A phenylalanine on the last helix of the target, the LysR substrate binding domain-containing protein from an unclassified Paraburkholderia, lay at the centre of the site occupied by a 69-residue minibinder. All structures and binding outcomes described here were computed, and none was measured.

Target sequence: MQVSALLFDELKDGQLDLALCFTPQTVADEELQSDDIGSQRYRIVARQGHPLAHTPADPCLLQAANWLLPLPGHGLRQIVDRYFQDHDLASPQAVIETDASISLLTSLLRNSDLITMLTEQMLQTYAGRDLAALPYETALFESKVQLFYRRKTPMSPAVRRFRSTLHEALTDS

Starting binder: SERERLAAATAKAINDLDDAMDERERADGEDLADARRDEAAAGRRLDELVDELVGYLQVDPERIQARRR

Folding the sequences together gives this model.
Amino acid sequence: MQVSALLFDELKDGQLDLALCFTPQTVADEELQSDDIGSQRYRIVARQGHPLAHTPADPCLLQAANWLLPLPGHGLRQIVDRYFQDHDLASPQAVIETDASISLLTSLLRNSDLITMLTEQMLQTYAGRDLAALPYETALFESKVQLFYRRKTPMSPAVRRFRSTLHEALTDS
Amino acid sequence: SERERLAAATAKAINDLDDAMDERERADGEDLADARRDEAAAGRRLDELVDELVGYLQVDPERIQARRR
């Protein structure tokens, strides 16, 4: 909550013009506006032809798999933890931890038997080419994306373009 | 960091598109076609960054910030 308070102060005093938030926030400040831009659903993904693609779903097999995860503290770790917690299992230890870009991360998946969680939207993009969702139900977590900005500041045409393009990208399949 | 890079690139792309839209509004005669092409190019650049941003948010759901200049 301390980080959220600093973010909103920076918006109000003009140090920031826009903030994208991945974790739902409640704003009780008349100076700020929040727009719900879209939502994301996560899938467990691997390269095409991964051994688990043809194995009946078993969260214990996932727990034992070779996970690629971001560094501790990233929100994706919370999503993975929630999945295993919902199945009464301990979270897996990552085989590889990285803060790499999405393009490097997906390249690592294509060239290995590593698995991770990605959103359905990402899987539909070019970056998701030659990746496949494993046959596991992972829609237990849906994350809303919110845009915050000052209510009294008129949006420029470019900011409106950004908002609409972002909305389309998060709501298109 | 990747988050800081994306935030800066997004802020730049938004500012560039605002500038291109202003130039298009001021363009006349012979300059209008070039101004429209420049605006379209800035728009495509913003669209590309939005796609990259959505991909980044799917991996790192930390907040992303943009500052106007």
């Amino acid at each position: 909550m301390q980080v959220s308070a600093l973010l909103f102060d920076e918006l109000k005093d003009g140090q920031l013009d826009l903030a994208l938030c991945f974790t739902p926030q409640t704003v009780a400040d008349e100076e700020l506006q929040s727009d719900d831009i879209g939502s994301q659903r996560y899938r467990i993904v691997a390269r095409q032809g991964h051994p688990l693609a043809h194995t009946p779903a078993d969260p214990c097999l996932l727990q034992a798999a070779n996970w690629l995860l971001p560094l501790p503290g990233h929100g994706l770790r919370q999503i993975v933890d929630r999945y295993f917690q919902d199945h009464d299992l301990a979270s897996p230890q990552a085989v590889i931890e990285t803060d790499a870009s999405i393009s490097l991360l997906t390249s690592l998946l294509r060239n290995s038997d590593l698995i991770t969680m990605l959103t359905e939207q990402m899987l539909q993009t070019y970056a998701g080419r030659d990746l496949a969702a494993l046959p596991y139900e992972t829609a237990l977590f849906e994350s809303k994306v919110q845009l915050f900005y000052r209510r009294k500041t008129p949006m420029s045409p470019a900011v409106r373009r950004f908002r609409s393009t972002l909305h389309e990208a998060l709501t298109d399949s | 960091s990747e988050r800081e890079r994306l935030a800066a690139a997004t802020a730049k792309a938004i500012n560039d598109l605002d500038d291109a839209m202003d130039e298009r509004e001021r363009a006349d005669g012979e300059d209008l076609a070039d101004a429209r092409r420049d605006e379209a190019a800035a728009g495509r650049r913003l669209d590309e960054l939005v796609d990259e941003l959505v991909g980044y948010l799917q991996v790192d759901p930390e907040r992303i910030q943009a500052r106007r200049r």

That phenylalanine, F162, met both binder helices. A binder loop then passed the target's H74, and a short binder strand paired with the target strand running through D17 to L20. Each mutant was made from, and compared with, the best design so far, called the template.

## Mutant 1: M21S and L46F

The binder's M21, in the first helix, rested on target P157, while its L46, in the second, lay against F162. Swapping both was predicted to be very harmful. No reliable pose emerged, so the cause was uncertain: serine may have given up useful packing, or the added ring may have crowded F162.

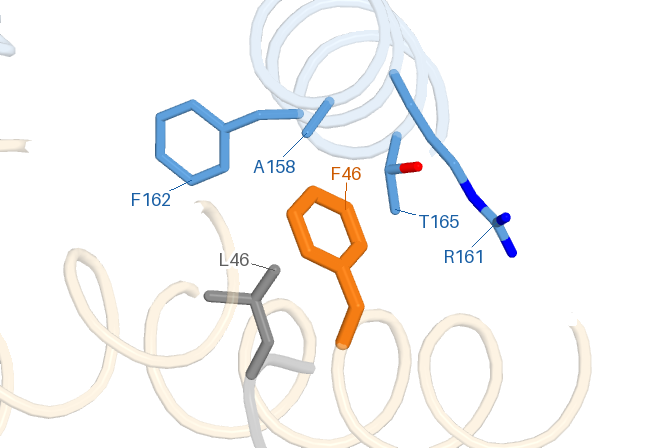
The L46F swap near target R161, F162 and T165, with the old side chain gray, the new one orange and target residues blue. Dashes in these pictures mark polar contacts in a single prediction; the text follows the consensus of the predictions, so the two can differ.

## Mutant 2: G43A and R67N

The backbone of binder G43, in the second helix, hydrogen-bonded to target R161, and R67, in the binder's tail, bonded to the backbone of target Q15. The swaps were predicted to be harmless but brought no gain, and the template stayed. Alanine leaned on R161, while asparagine only grazed target L16 and D17. Neither original bond seemed essential.

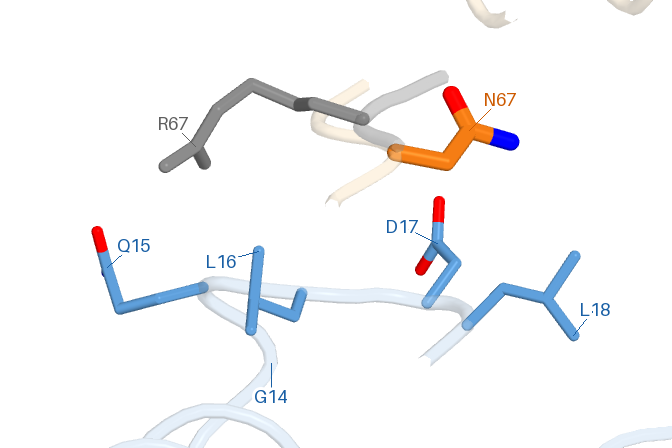
The R67N swap beside target Q15, L16 and D17.

## Mutant 3: D18S and R63H

In the first helix, binder D18 hydrogen-bonded to target S156 and the backbone of A158. The binder's loop residue R63 bonded to target S4 and touched L7 and C21. This pair also came out harmless in the prediction and was not kept. Serine scarcely reached A158, and histidine retained only C21. New contacts elsewhere, including binder P61 with target L76, may have offset the losses.

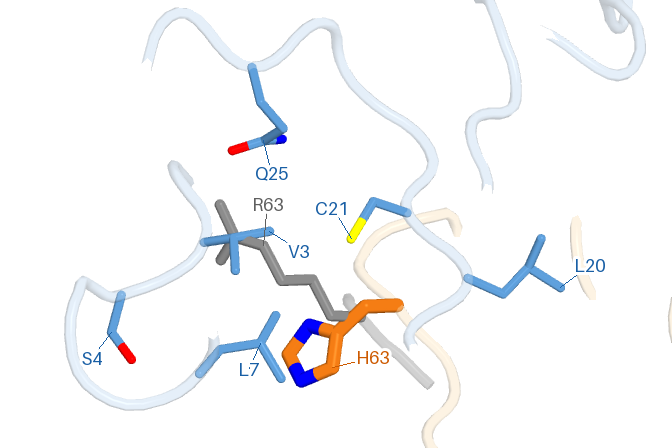
The R63H swap near target S4, L7 and C21.

## Mutant 4: I14Y and R67N

Binder I14 sat in the first helix against target A158 and F162, and binder R67 held target Q15. The predicted effect was severely harmful, with no dependable placement of the binder. Since R67N had been tolerated earlier, suspicion fell on tyrosine, whose rigid ring may not have fitted against the target helix.

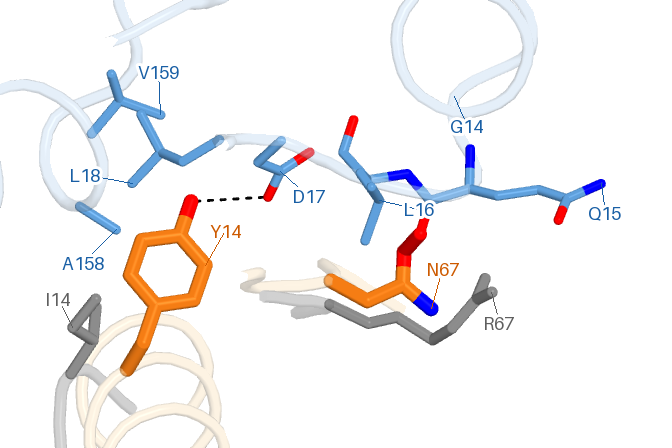
The I14Y and R67N swaps with target Q15, L18, A158 and V159.

## Mutant 5: V50L and I64M

From the second helix, binder V50 nestled among target F162, T165 and L166, while the binder's strand residue I64 paired its backbone with target L20. The calculation rated these swaps highly harmful. It yielded no trustworthy complex to inspect, though leucine might have overfilled the space that suited valine.

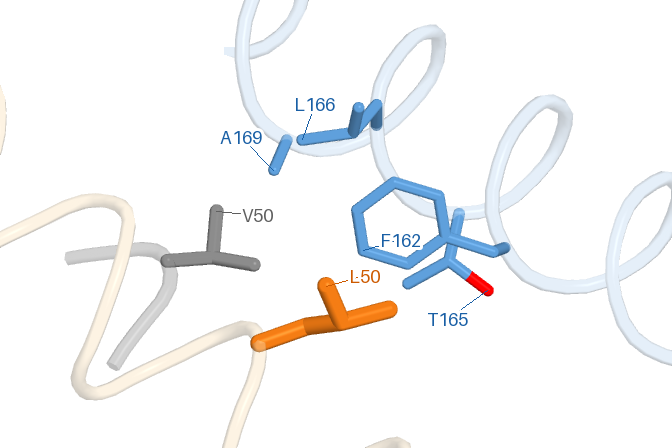
The V50L swap among target F162, T165, L166 and A169.

## Mutant 6: D60N and A66F

The binder's loop residue D60 bonded to and lay against target H74. Its strand residue A66 made only backbone hydrogen bonds, to target D17 and L18. Together the swaps were predicted to be helpful, and this mutant became the template.

Asparagine made little contact with H74. Phenylalanine preserved the strand pairing and added packing against target L18, L20 and F162, while binder P61 reached target Y42 and L76. Burying the nonpolar surface between the target's strand and helix offered a plausible explanation, although neither swap was tested alone.

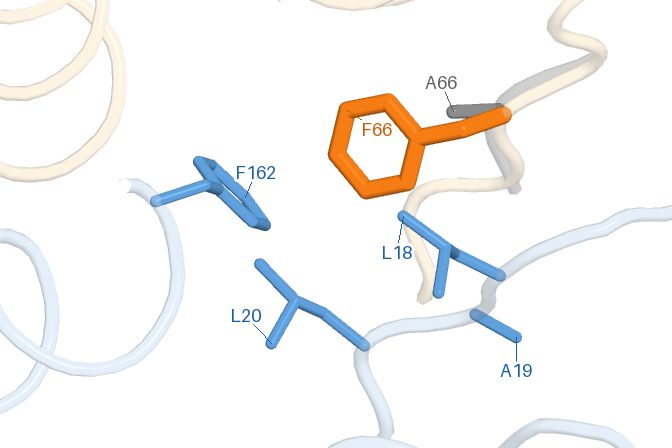
The A66F swap beside target L18, L20 and F162.

## Mutant 7: I14M and L57I

In the new template, binder I14 touched target A158, V159 and F162, and binder L57, late in the second helix, touched target F22. The prediction found the pair helpful, and both swaps joined the template.

Methionine kept the old partners and extended to target L18, probably because an unbranched, flexible chain could reach further without crowding. Isoleucine kept F22 and added packing and a backbone bond with target Q40, while the backbone of binder Q58 gained bonds to target Q40 and Y42. Either region could have supplied the benefit.

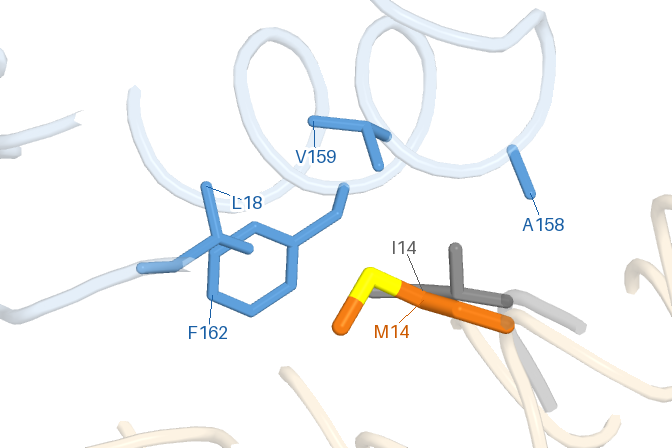
The I14M swap against target L18, A158, V159 and F162.

## Mutant 8: D18G and F66H

Binder D18 bonded to target S156 and A158, and binder F66 covered target L18, L20 and F162. Replacing them was predicted to be very harmful. Glycine lost the aspartate's bonds, and histidine stayed paired with the strand but left L20 and F162. A smaller, polar ring probably suited this oily patch poorly, and glycine may also have loosened the helix.

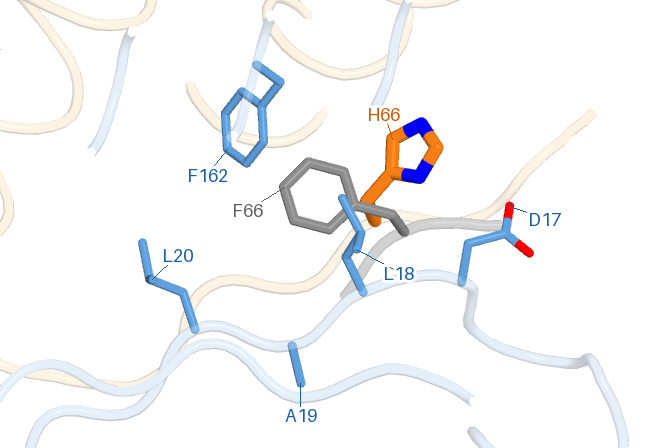
The F66H swap near target D17, L18, L20 and F162.

## Mutant 9: L17I and R67H

The binder's L17, in the first helix, touched target A158, while its R67 bonded to target Q15 and rested on L16. In the model, the swaps proved strongly harmful. Histidine kept the arginine's contacts, but isoleucine had no lasting partner, and the distant backbone bonds to target Q40 disappeared. Branching close to the helix backbone may have altered how the binder sat.

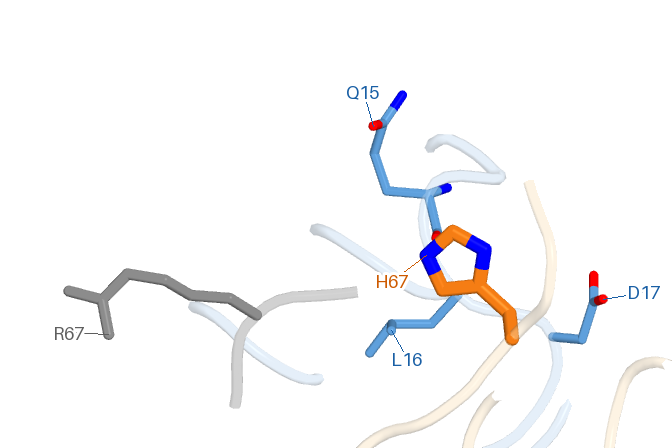
The R67H swap beside target Q15, L16 and D17, with the old binder laid onto the new pose.

## Mutant 10: T10E and F66W

Binder T10, in the first helix, and binder F66 both touched target F162, with F66 also covering L18 and L20. This mutant was predicted to be harmful. Glutamate hardly met F162, whereas tryptophan kept the old contacts and added target A19. Binder Q58 lost its backbone bonds to target Q40 and Y42. A charge near F162, or a ring large enough to shift the binder, could have been responsible.

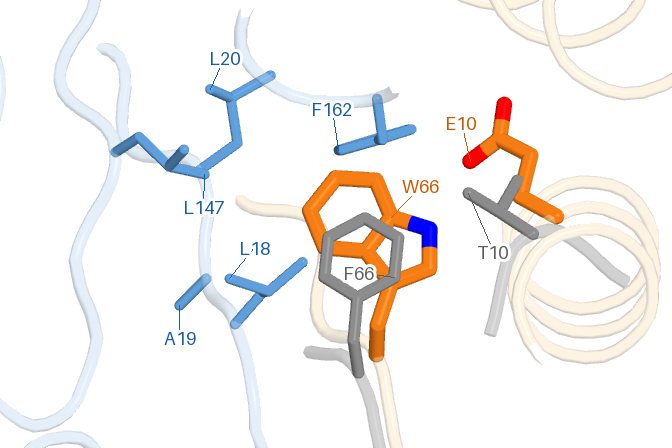
The F66W and T10E swaps around target L18, A19, L20 and F162.

## Mutant 11: D18F and Q58E

Binder D18 held target S156 and A158. Near the end of the second helix, binder Q58 bonded to target Q40, Y42 and Q121 and lay on T119 and M122. The computed result was harmful. Phenylalanine touched S156 without bonding, and glutamate lost the links to Q40 and Q121. Both losses may have mattered, since a phenyl ring could not replace a carboxylate and glutamate lacked glutamine's hydrogen-bond donor.

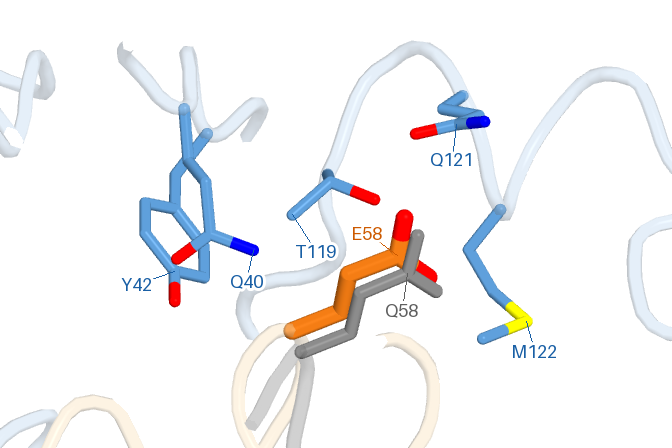
The Q58E swap among target Q40, Y42, T119, Q121 and M122.

## Mutant 12: D18L and P61M

Binder D18, bonded to target S156 and A158, was swapped along with the binder's loop residue P61, which rested on target F22 and G75. The combination was predicted to be very harmful. Leucine offered packing without hydrogen bonds, while methionine spread onto target Y42, L76 and I79 and made a backbone bond with G75. The wider contact did not explain the result; losing proline's rigidity or aspartate's bonds may have outweighed it.

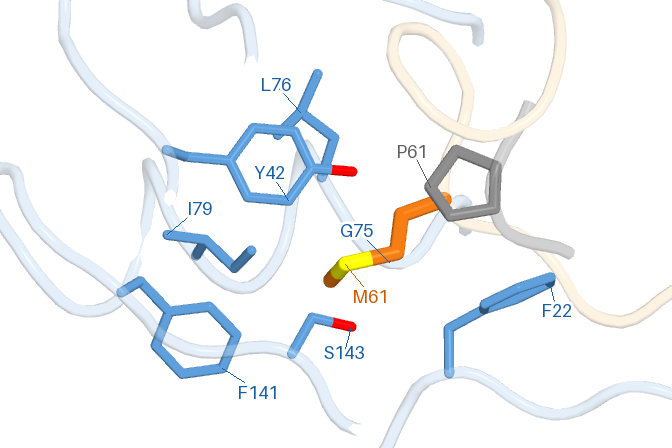
The P61M swap near target F22, Y42, G75, L76 and I79.

## Mutant 13: D18H and V59S

Binder V59 closed the second helix, touching target M122 and bonding through its backbone to H74, while binder D18 engaged target S156 and A158. Modelling judged their replacement severely harmful. Histidine merely brushed A158, and serine left the valine's partners for faint contact with target I102. As a swap at binder position 18 had once been tolerated, the lost nonpolar side chain at 59 may have contributed.

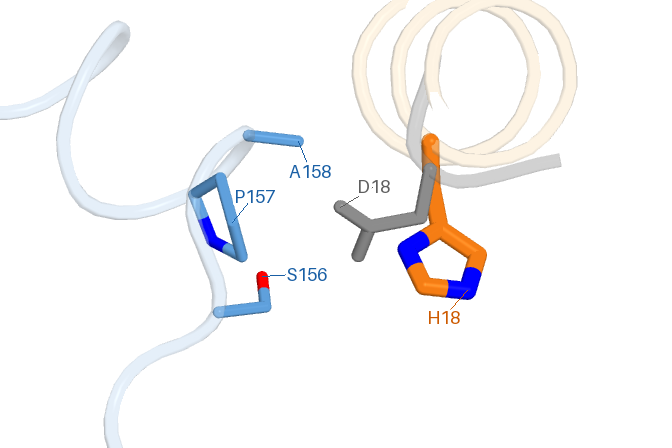
The D18H swap beside target S156, P157 and A158.

## Mutant 14: L46W and Q58T

Binder L46 lay against target R161 and F162, and binder Q58 linked target Q40, Y42 and Q121. These swaps were predicted to be highly harmful, leaving no credible pose. The earlier mutant containing L46F had behaved similarly, hinting that aromatic rings were too bulky there, though each came with another swap.

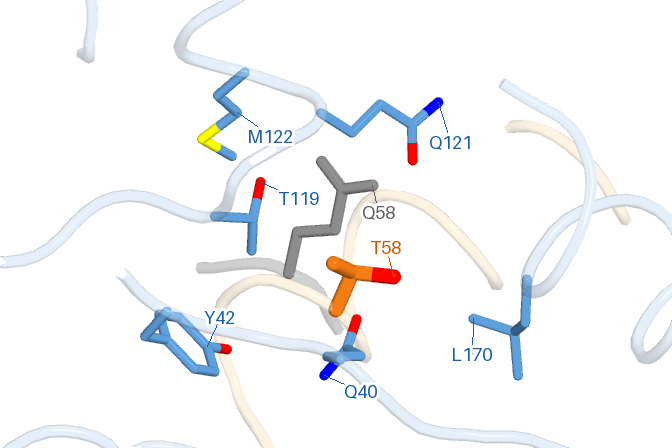
The Q58T swap near target Q40, Y42 and Q121, with the mutant laid onto the template's pose.

## Mutant 15: M14T and Q58K

Binder M14 spanned target L18, A158, V159 and F162, while binder Q58 bonded to target Q40, Y42 and Q121. The prediction marked the pair as harmful. Threonine retained only A158 and V159, apparently too short to reach the rest. Lysine touched Q121 and made a backbone bond to target T119, perhaps a poor exchange for glutamine's network.

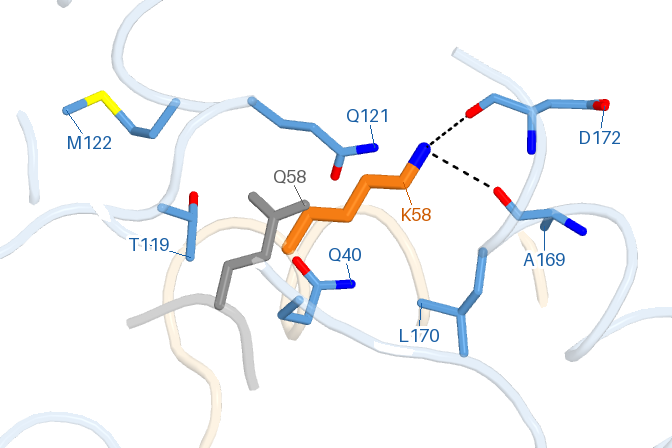
The Q58K swap near target Q40, T119, Q121 and M122.

## Mutant 16: M14T and E62G

Binder M14 bridged target L18 and the F162 helix, and the binder's loop residue E62 lay on target H74 and G75, bonding to the latter's backbone. Here the swaps were predicted to be very harmful. Threonine again lost L18 and F162, and glycine made only glancing contacts. A more flexible loop may have compounded the thinner packing.

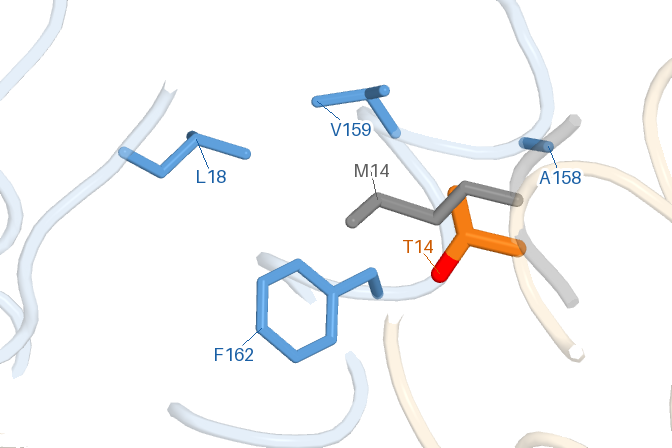
The M14T swap against target L18, A158, V159 and F162.

## Mutant 17: R63W and I64Y

Binder R63 touched target L7 and C21, and its neighbour I64 paired with target L20. Placing aromatic rings at both was predicted to be harmful. Tryptophan covered a broad patch including target V3, F8 and F148, and tyrosine added packing on target L20 and F22. However, binder I57 and Q58 let go of target Q40, suggesting that the extra bulk disturbed the fit elsewhere.

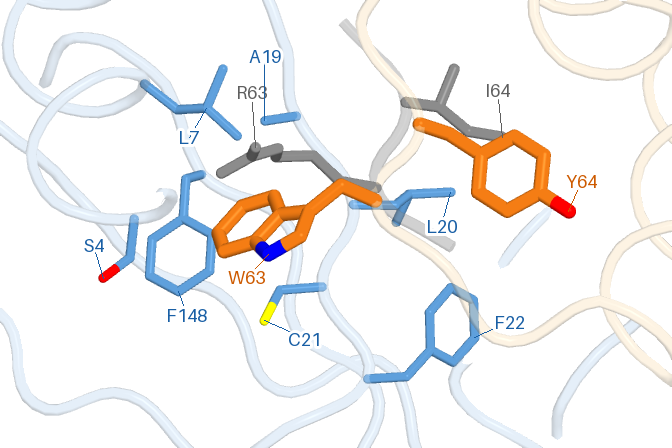
The R63W and I64Y swaps among target L7, L20, C21, F22 and F148.

## What the target favored

The best design was mutant 7, carrying I14M, L57I, D60N and A66F. It was predicted to bind far better than the start, with a confidently modelled interface.

Final binder: SERERLAAATAKAMNDLDDAMDERERADGEDLADARRDEAAAGRRLDELVDELVGYIQVNPERIQFRRR

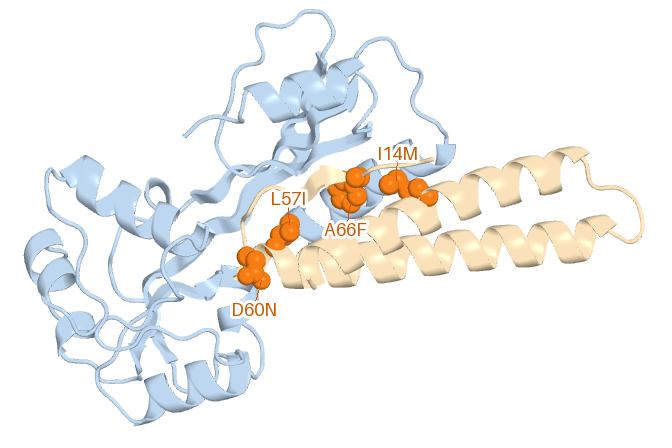
The final complex, with the target pale blue, the binder pale orange and the side chains that differ from the start as orange spheres.

The predictions favored closely fitted nonpolar side chains around target F162 and L18: flexible methionine at binder position 14, phenylalanine at 66, leucines at 17 and 46, and valine at 50. Polar contacts framed this core. Binder positions 64 and 66 paired with the target strand, binder D47 formed a salt bridge with target R161, and binder I57 and Q58 held target Q40. Aspartate was the safest choice at binder position 18, although serine was tolerated in one pairing, and the preferred stretch from 59 to 62 read valine, asparagine, proline, glutamate.

Because swaps came in pairs, individual blame remained an inference. The predictions nevertheless disfavored binders with aromatic rings at 14 or 46, threonine at 14, histidine or tryptophan at 66, replacements for Q58, or a more flexible loop. Extra contact was not enough on its own, and the models favored added bulk only where the surrounding hydrogen-bond network largely survived.